# Mutating a minibinder against a Chloroflexota oxidase-domain protein

A methionine on one of the target's helices marks this site, ringed by hydrophobic side chains from an 85-residue minibinder. The target is a pyridoxamine 5'-phosphate oxidase N-terminal domain-containing protein from a Chloroflexota bacterium. All structures and binding effects here are computed predictions, not measurements.

Target sequence: MFEMRAEVLRAFFEQPYSGVLATLRRDSTPYTIPLWYLWEGVVPDDMHPADNPPEGHIWLTGSPTRIWCKHLLNNNSMSFCVDTAGPPSQHVGIDGTVEPHMPDELDIWPIMRRIVEKYFGRGDPANDEAVEGYLTMMQSEVRMLFKVTPHRWRAVDLSELGAGRGR

Starting binder: MTRLERRKARQKREEEEWNELKGTENTPERRQRREVYEYQDKHGEPTLTEEEMLELLKKIIEKFKGNGRNLIVFLYNFFIDLDPD

Folding the sequences together gives this model.
Amino acid sequence: MFEMRAEVLRAFFEQPYSGVLATLRRDSTPYTIPLWYLWEGVVPDDMHPADNPPEGHIWLTGSPTRIWCKHLLNNNSMSFCVDTAGPPSQHVGIDGTVEPHMPDELDIWPIMRRIVEKYFGRGDPANDEAVEGYLTMMQSEVRMLFKVTPHRWRAVDLSELGAGRGR
Amino acid sequence: MTRLERRKARQKREEEEWNELKGTENTPERRQRREVYEYQDKHGEPTLTEEEMLELLKKIIEKFKGNGRNLIVFLYNFFIDLDPD
């Protein structure tokens, strides 16, 4: 009924919406943390989250010193929910597994830049100094990427339910 | 348990997890995990002074003034988790 349409999902991935990652501790209890992400892939025109899902992956950035990264290095199962936090009322959920990528086997910095630029806003020169500052801060420690392979999708669009309520 | 005792207990747990994850068994998954932690051990020394870090941080906080959600996500992407356990 309220499945997100393919074109809406393509636009959703481009917005600077933050998500919440769920990881598992060693004792299998859940842990959550807000994160930025980057989508790479294809959303088929006839996309259905359950039957013909998006084809691709998401990138998460972290460091081996972070607790959630240690969780994923021990148990690579995860869930991730990105929501709009307001009108339009939309969210995307992914259950999947991760693969770690370190700078000595993957040039992570082009991907890192794309993440930072997504959330700082592309195409505005006023953001360039802030983007470079954040990338410099990230380079001051060991950074890594996790590549998320999605296994199950949820993509929900409730935007029409909120139309006209503010009247 | 006092604040100092909780901090020491947390540090000990993290060290034990780190040592276990650096691998005592030679499976493909444990080798990959060991390689991650070995990379961190080799390259993990800070490369910015405290003053340089604060200077960059001020610029970023100014950018996200009025956007508290992304400010919080920025802080979590850079700082150590605040999990008290």

Each mutant is built on the incumbent, the best design so far, and compared with it. Mutated residues belong to the binder, and the partners they touch belong to the target.

## Q40N and F79K

Gln40, in binder helix 2, rests against the target's Pro64, Thr65 and Val142, while Phe79 in helix 4 grazes Arg66. The pair Q40N and F79K seems to hurt predicted binding. No reliable pose emerges. Asparagine may be too short to reach glutamine's partners, but either mutation could be responsible.

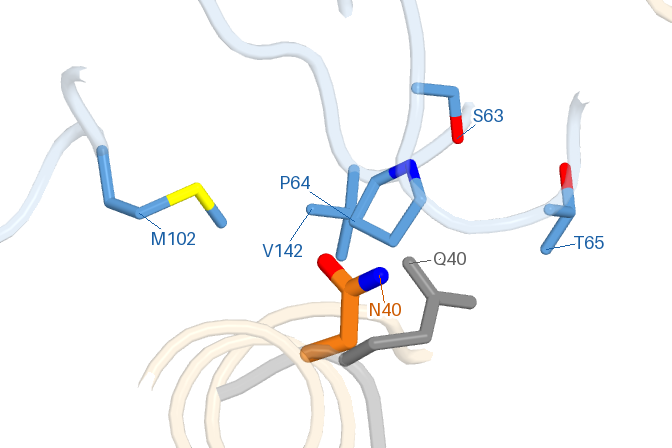
Q40N overlaid on the earlier pose, with the old side chain gray, the new one orange and target residues, including Pro64, Thr65 and Val142, blue. These views use one predicted model apiece and draw its polar contacts as dashes; a bond that most other predictions lack is treated as absent in the text.

## Y37V and M53K

Tyr37 in helix 2 touches the target's Leu73, and Met53 in helix 3 lies against Met137. There is reason to expect that Y37V with M53K strengthens binding, and this mutant becomes the incumbent.

Val37 has no steady partner, and Lys53 only brushes Met137 and Ser140. Elsewhere, binder Leu21 reaches Lys70, and binder Lys63 trades Ala130 for Glu129. These contacts do not readily explain the gain.

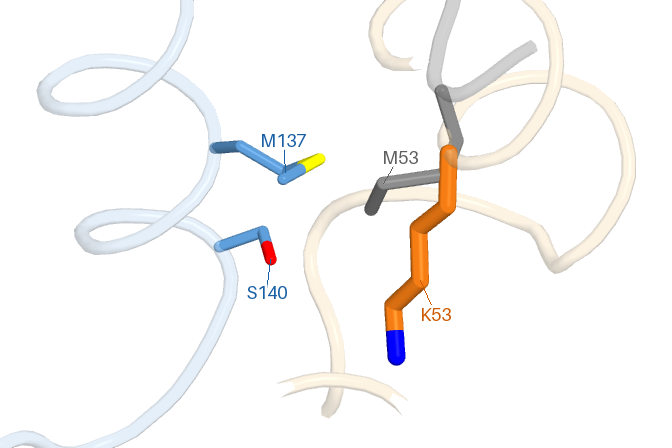
M53K beside target Met137 and Ser140.

## V36L

Val36 in helix 2 nestles among the target's Pro64, Leu73, Pro100, Met102 and Met144. With V36L, modelled binding gets worse. The pose shifts, Leu36 meets Val142 instead, and binder Glu20 loses its salt bridge to Arg26. Leucine is probably too bulky for this hydrophobic pocket.

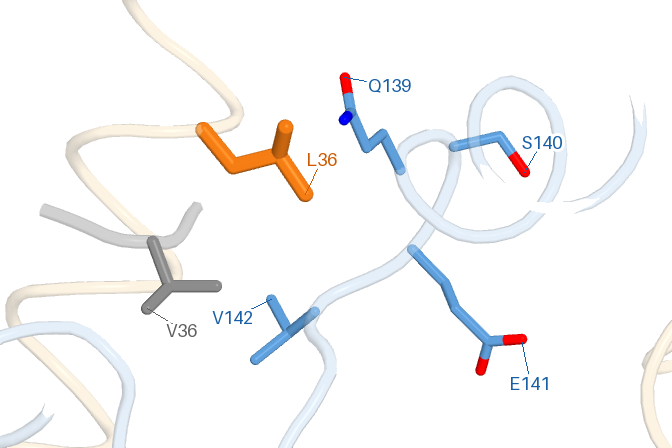
V36L near target Ser140, Glu141 and Val142, with the old binder overlaid on the new pose.

## Q32E

Gln32 in helix 2 leans on the target's Pro100. The Q32E mutant's predicted interaction loses strength against the incumbent. Its placement is uncertain. Since the shape hardly changes, the new charge is the likely problem, perhaps through repulsion from target Glu99.

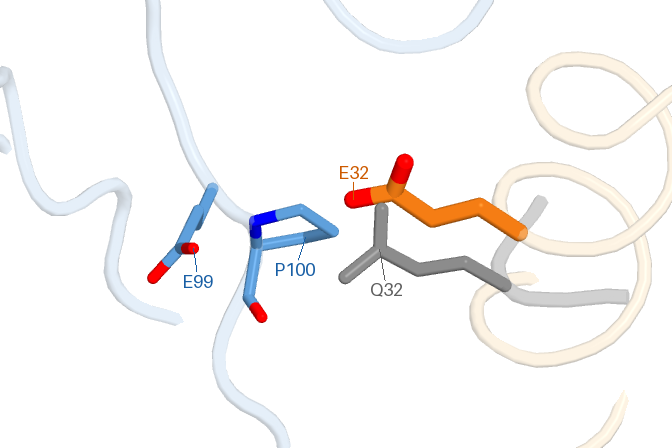
Q32E overlaid on the earlier pose, beside target Glu99 and Pro100.

## F64L and D83A

Phe64 in helix 3 contacts the target's Phe120, while Asp83 in the binder's tail touches Tyr31 and forms a salt bridge with Arg25. Modelling F64L with D83A suggests roughly unchanged binding, so neither is kept. Leu64 still reaches Phe120 and Ala83 still meets Tyr31, which may be enough to make the salt bridge dispensable.

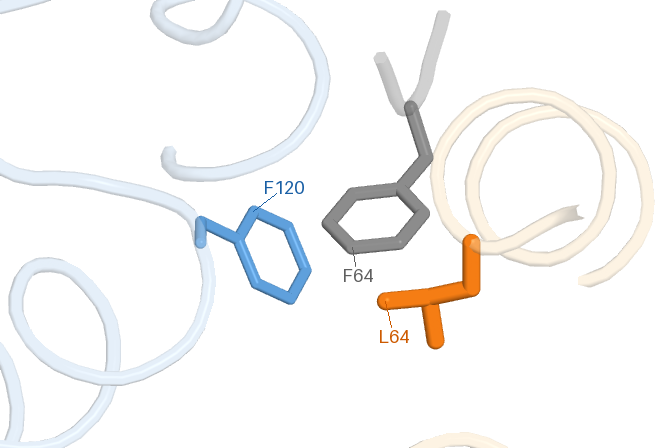
F64L beside target Phe120, with the old binder overlaid on the new pose.

## T47I and F78Y

Thr47, in the loop after helix 2, hydrogen-bonds to the backbone of target Ser140, and Phe78 in helix 4 sits against Met137. Together, T47I and F78Y appear to harm computed binding. The mutant has no dependable pose. Losing threonine's hydroxyl could be costly, as could adding one beside a greasy methionine, but the effects cannot be separated.

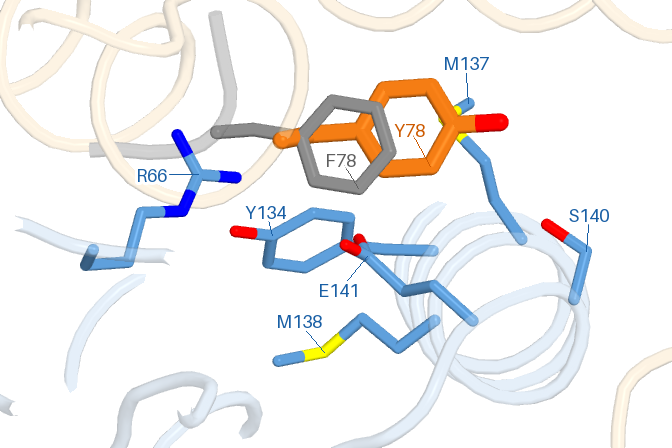
F78Y among target Arg66, Tyr134, Met137 and Met138.

## N70V

Asn70 in helix 4 hydrogen-bonds to the target's Ser18 and the backbone of Pro16. N70V is expected to make binding neither stronger nor weaker, and the incumbent stays. Val70 contacts Phe120 instead, while helix 1 swaps some contacts with target Arg26 and Lys70. New hydrophobic contact may offset the lost hydrogen bonds.

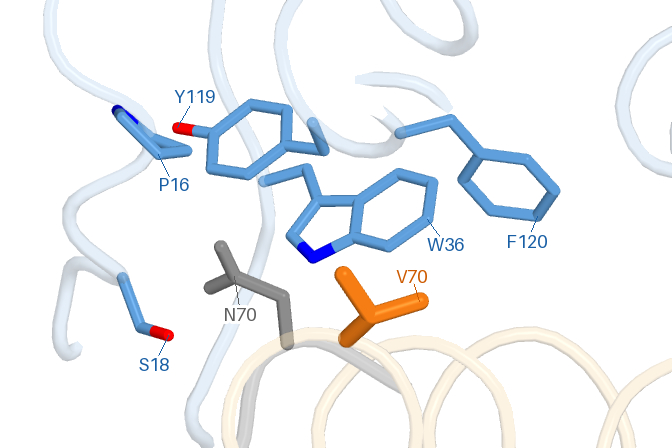
N70V with target Pro16, Ser18, Trp36 and Phe120.

## Y39N and Q40V

Tyr39 in helix 2 covers the target's Met102, Pro103, Asp104 and Val142, and neighbouring Gln40 meets Pro64, Thr65 and Val142. With Y39N and Q40V, predicted binding declines. The binder cannot be placed with confidence. Both side chains shrink, plausibly leaving helix 2 too little surface against these target loops.

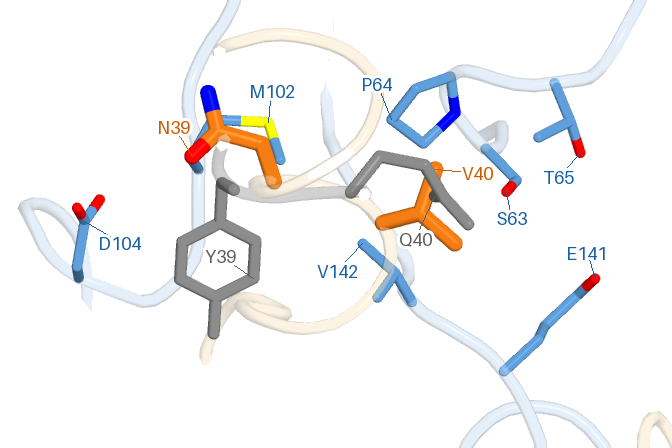
Y39N and Q40V overlaid on the earlier pose, near target Pro64, Thr65, Met102 and Val142.

## N77D and L82Q

Asn77 in helix 4 touches the target's Leu35 and hydrogen-bonds through its backbone to Arg66. Leu82 in the tail has no lasting partner. With N77D and L82Q, the modelled interaction gains strength over the incumbent, and both carry forward.

Asp77 keeps the backbone bond and adds salt bridges to Arg66 and Arg143. Gln82 hydrogen-bonds to Thr65 and lies along Arg66, and binder Lys59 pairs with Glu129. A carboxylate between arginines is an appealing explanation, although glutamine's new contacts may matter too.

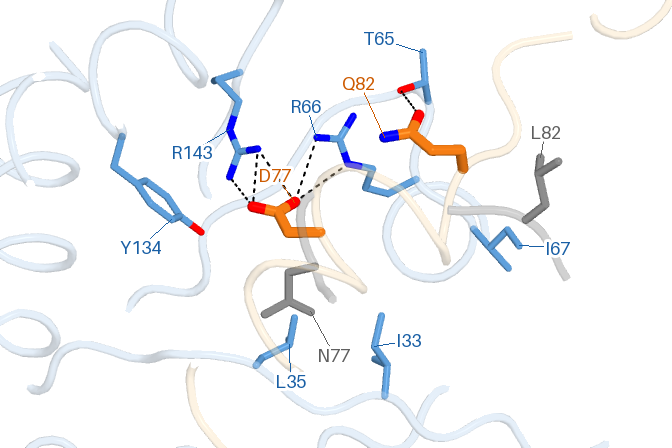
N77D and L82Q with target Thr65, Arg66 and Arg143.

## V36A and I72K

Val36 fills the pocket around the target's Pro64, Leu73 and Met144, while Ile72 in helix 4 skims Pro34. Modelling V36A with I72K suggests far poorer binding.

Ala36 retains only Leu73 and Met102. Lys72 rests on Pro34, but binder Asp81 loses contacts with Tyr31, Ile33 and Ile67. An underfilled pocket and a loosened tail could both contribute, and neither mutation can take the blame alone.

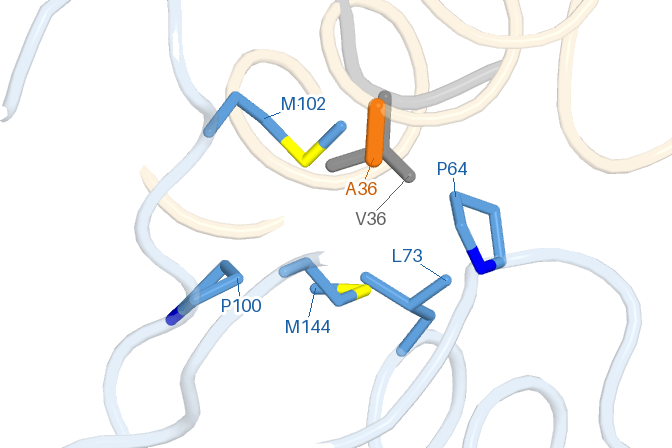
V36A amid target Pro64, Leu73, Pro100, Met102 and Met144.

## V37Y

Val37 in helix 2 makes no consistent contact with the target. V37Y, which restores the starting tyrosine, seems to help predicted binding and joins the incumbent. The ring spans Pro64, Lys70 and Leu73, apparently covering surface beyond valine's reach. This hints that M53K drove the earlier paired gain, though the background has since changed.

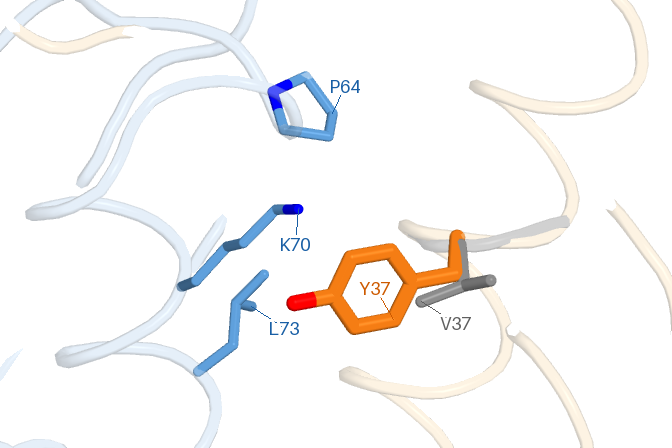
V37Y beside target Pro64, Lys70 and Leu73.

## L57A

Leu57 in helix 3 makes only glancing contact with the target's Met137. There is reason to expect stronger binding from L57A, and it is kept. Ala57 is just as peripheral, but binder Lys53 now settles against Met137. Removing bulk may let neighbours fit more closely, though the contacts at position 57 itself offer no explanation.

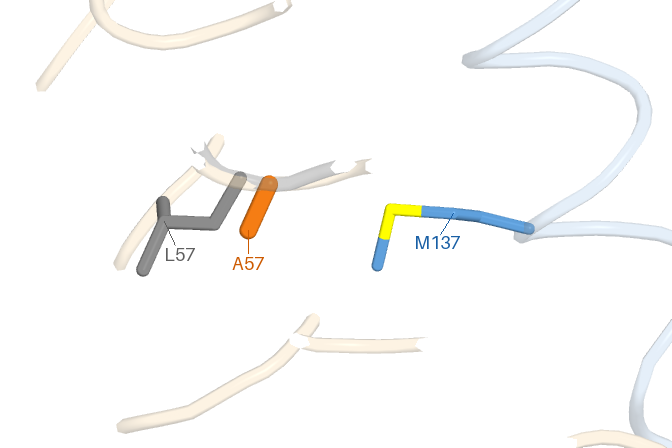
L57A beside target Met137.

## D81E

Asp81 in the tail hydrogen-bonds to the target's Tyr31 and the backbones of Ile67 and Trp68, and it nestles against Ile33 and Ile67. When it comes to D81E, computed binding gets worse. Glu81 holds no steady contact. With the charge preserved, the likely cause is an extra methylene that spoils the hydrogen-bond geometry.

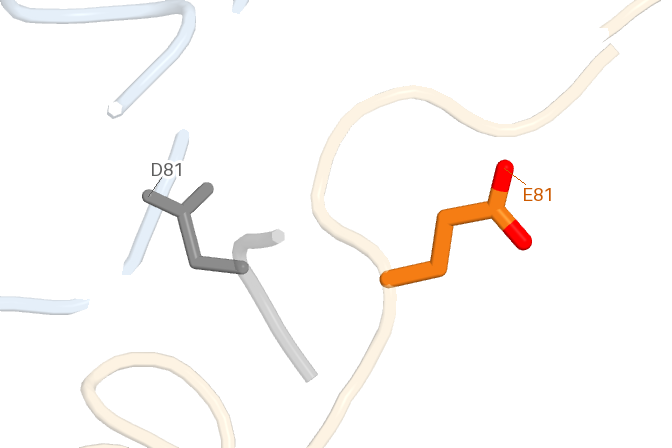
D81E with the old binder overlaid on the new pose and no target residue close enough to draw.

## Y39K and V73I

Tyr39 lies across the target's Met102, Pro103, Asp104 and Val142, and Val73 in helix 4 fits against Pro34, Leu35 and Trp36. With Y39K and V73I, the predicted interaction loses a great deal of strength against the incumbent. No trustworthy pose results. Lysine lacks tyrosine's flat face and isoleucine may crowd the target strand, so either could be at fault.

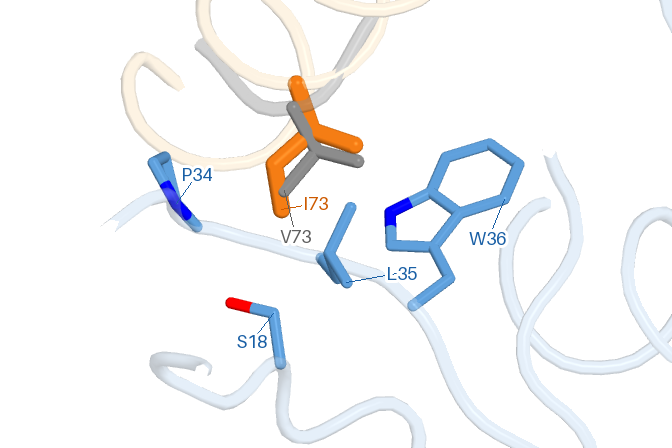
V73I with target Ser18, Pro34, Leu35 and Trp36.

## V36A and Q82D

Val36 contacts the target's Pro64, Leu73, Met102 and Met144, and Gln82 lies along Arg66. Modelling V36A with Q82D suggests poorer binding.

Ala36 again keeps only Leu73 and Met102. Asp82 bonds to the backbone of Ile67, while binder Asp81 loses its own backbone bond there, along with Tyr31 and Ile33. The aspartates may compete, but the other V36A mutant loses the same contacts, so the underfilled pocket is also a suspect.

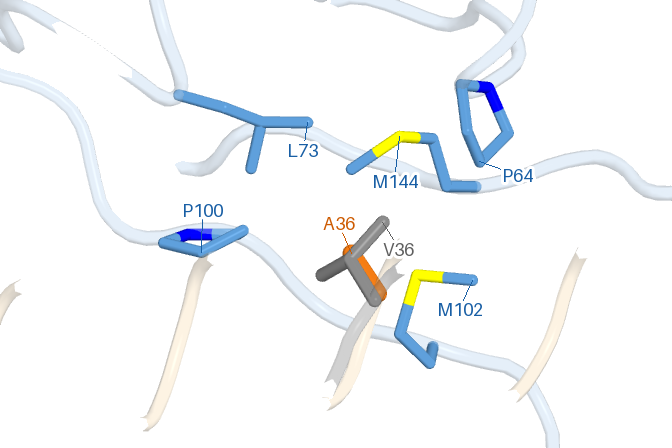
V36A with target Pro64, Leu73, Met102 and Met144.

## The resulting design

The best design is the incumbent established by L57A. It differs from the start by M53K, L57A, N77D and L82Q, has a confidently modelled interface, and is predicted to bind far better.

Final binder: MTRLERRKARQKREEEEWNELKGTENTPERRQRREVYEYQDKHGEPTLTEEEKLELAKKIIEKFKGNGRNLIVFLYDFFIDQDPD

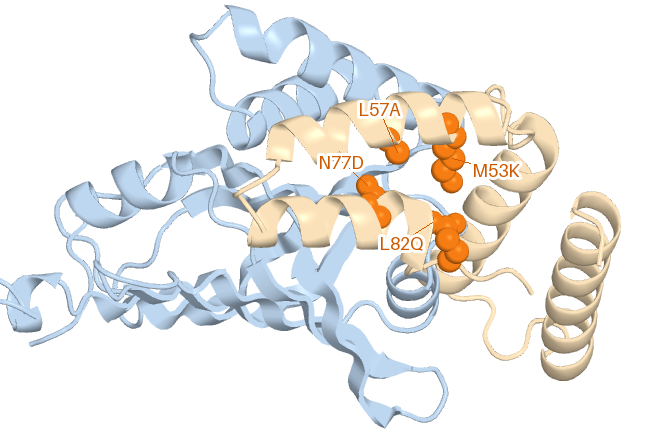
The final complex, with the target pale blue, the binder pale orange and side chains that differ from the start as orange spheres.

## What this target wants

On binder helix 2, the predictions favor valine at 36 for the hydrophobic pocket, flanked by tyrosines at 37 and 39 and neutral glutamines at 32 and 40. Evidence for 39 and 40 comes only from paired mutations.

Across helices 3 and 4, the favored design sets hydrophobic Leu56, Ile60, Phe74 and Phe78 around the target's Tyr134 and Met137, with Lys53 and a small Ala57 at the margin. Binder Val73 covers the target strand at Pro34, and binder Thr47 bonds to Ser140. Positions 64, 70 and 83 appear more tolerant.

For polar contacts, the predictions favor aspartate at 77 facing target Arg66 and Arg143, together with glutamine at 82, and a short aspartate at 81 against the target backbone. They discourage resizing binder Val36, placing an acid at 32, lengthening Asp81, and combinations that remove the Tyr39 ring.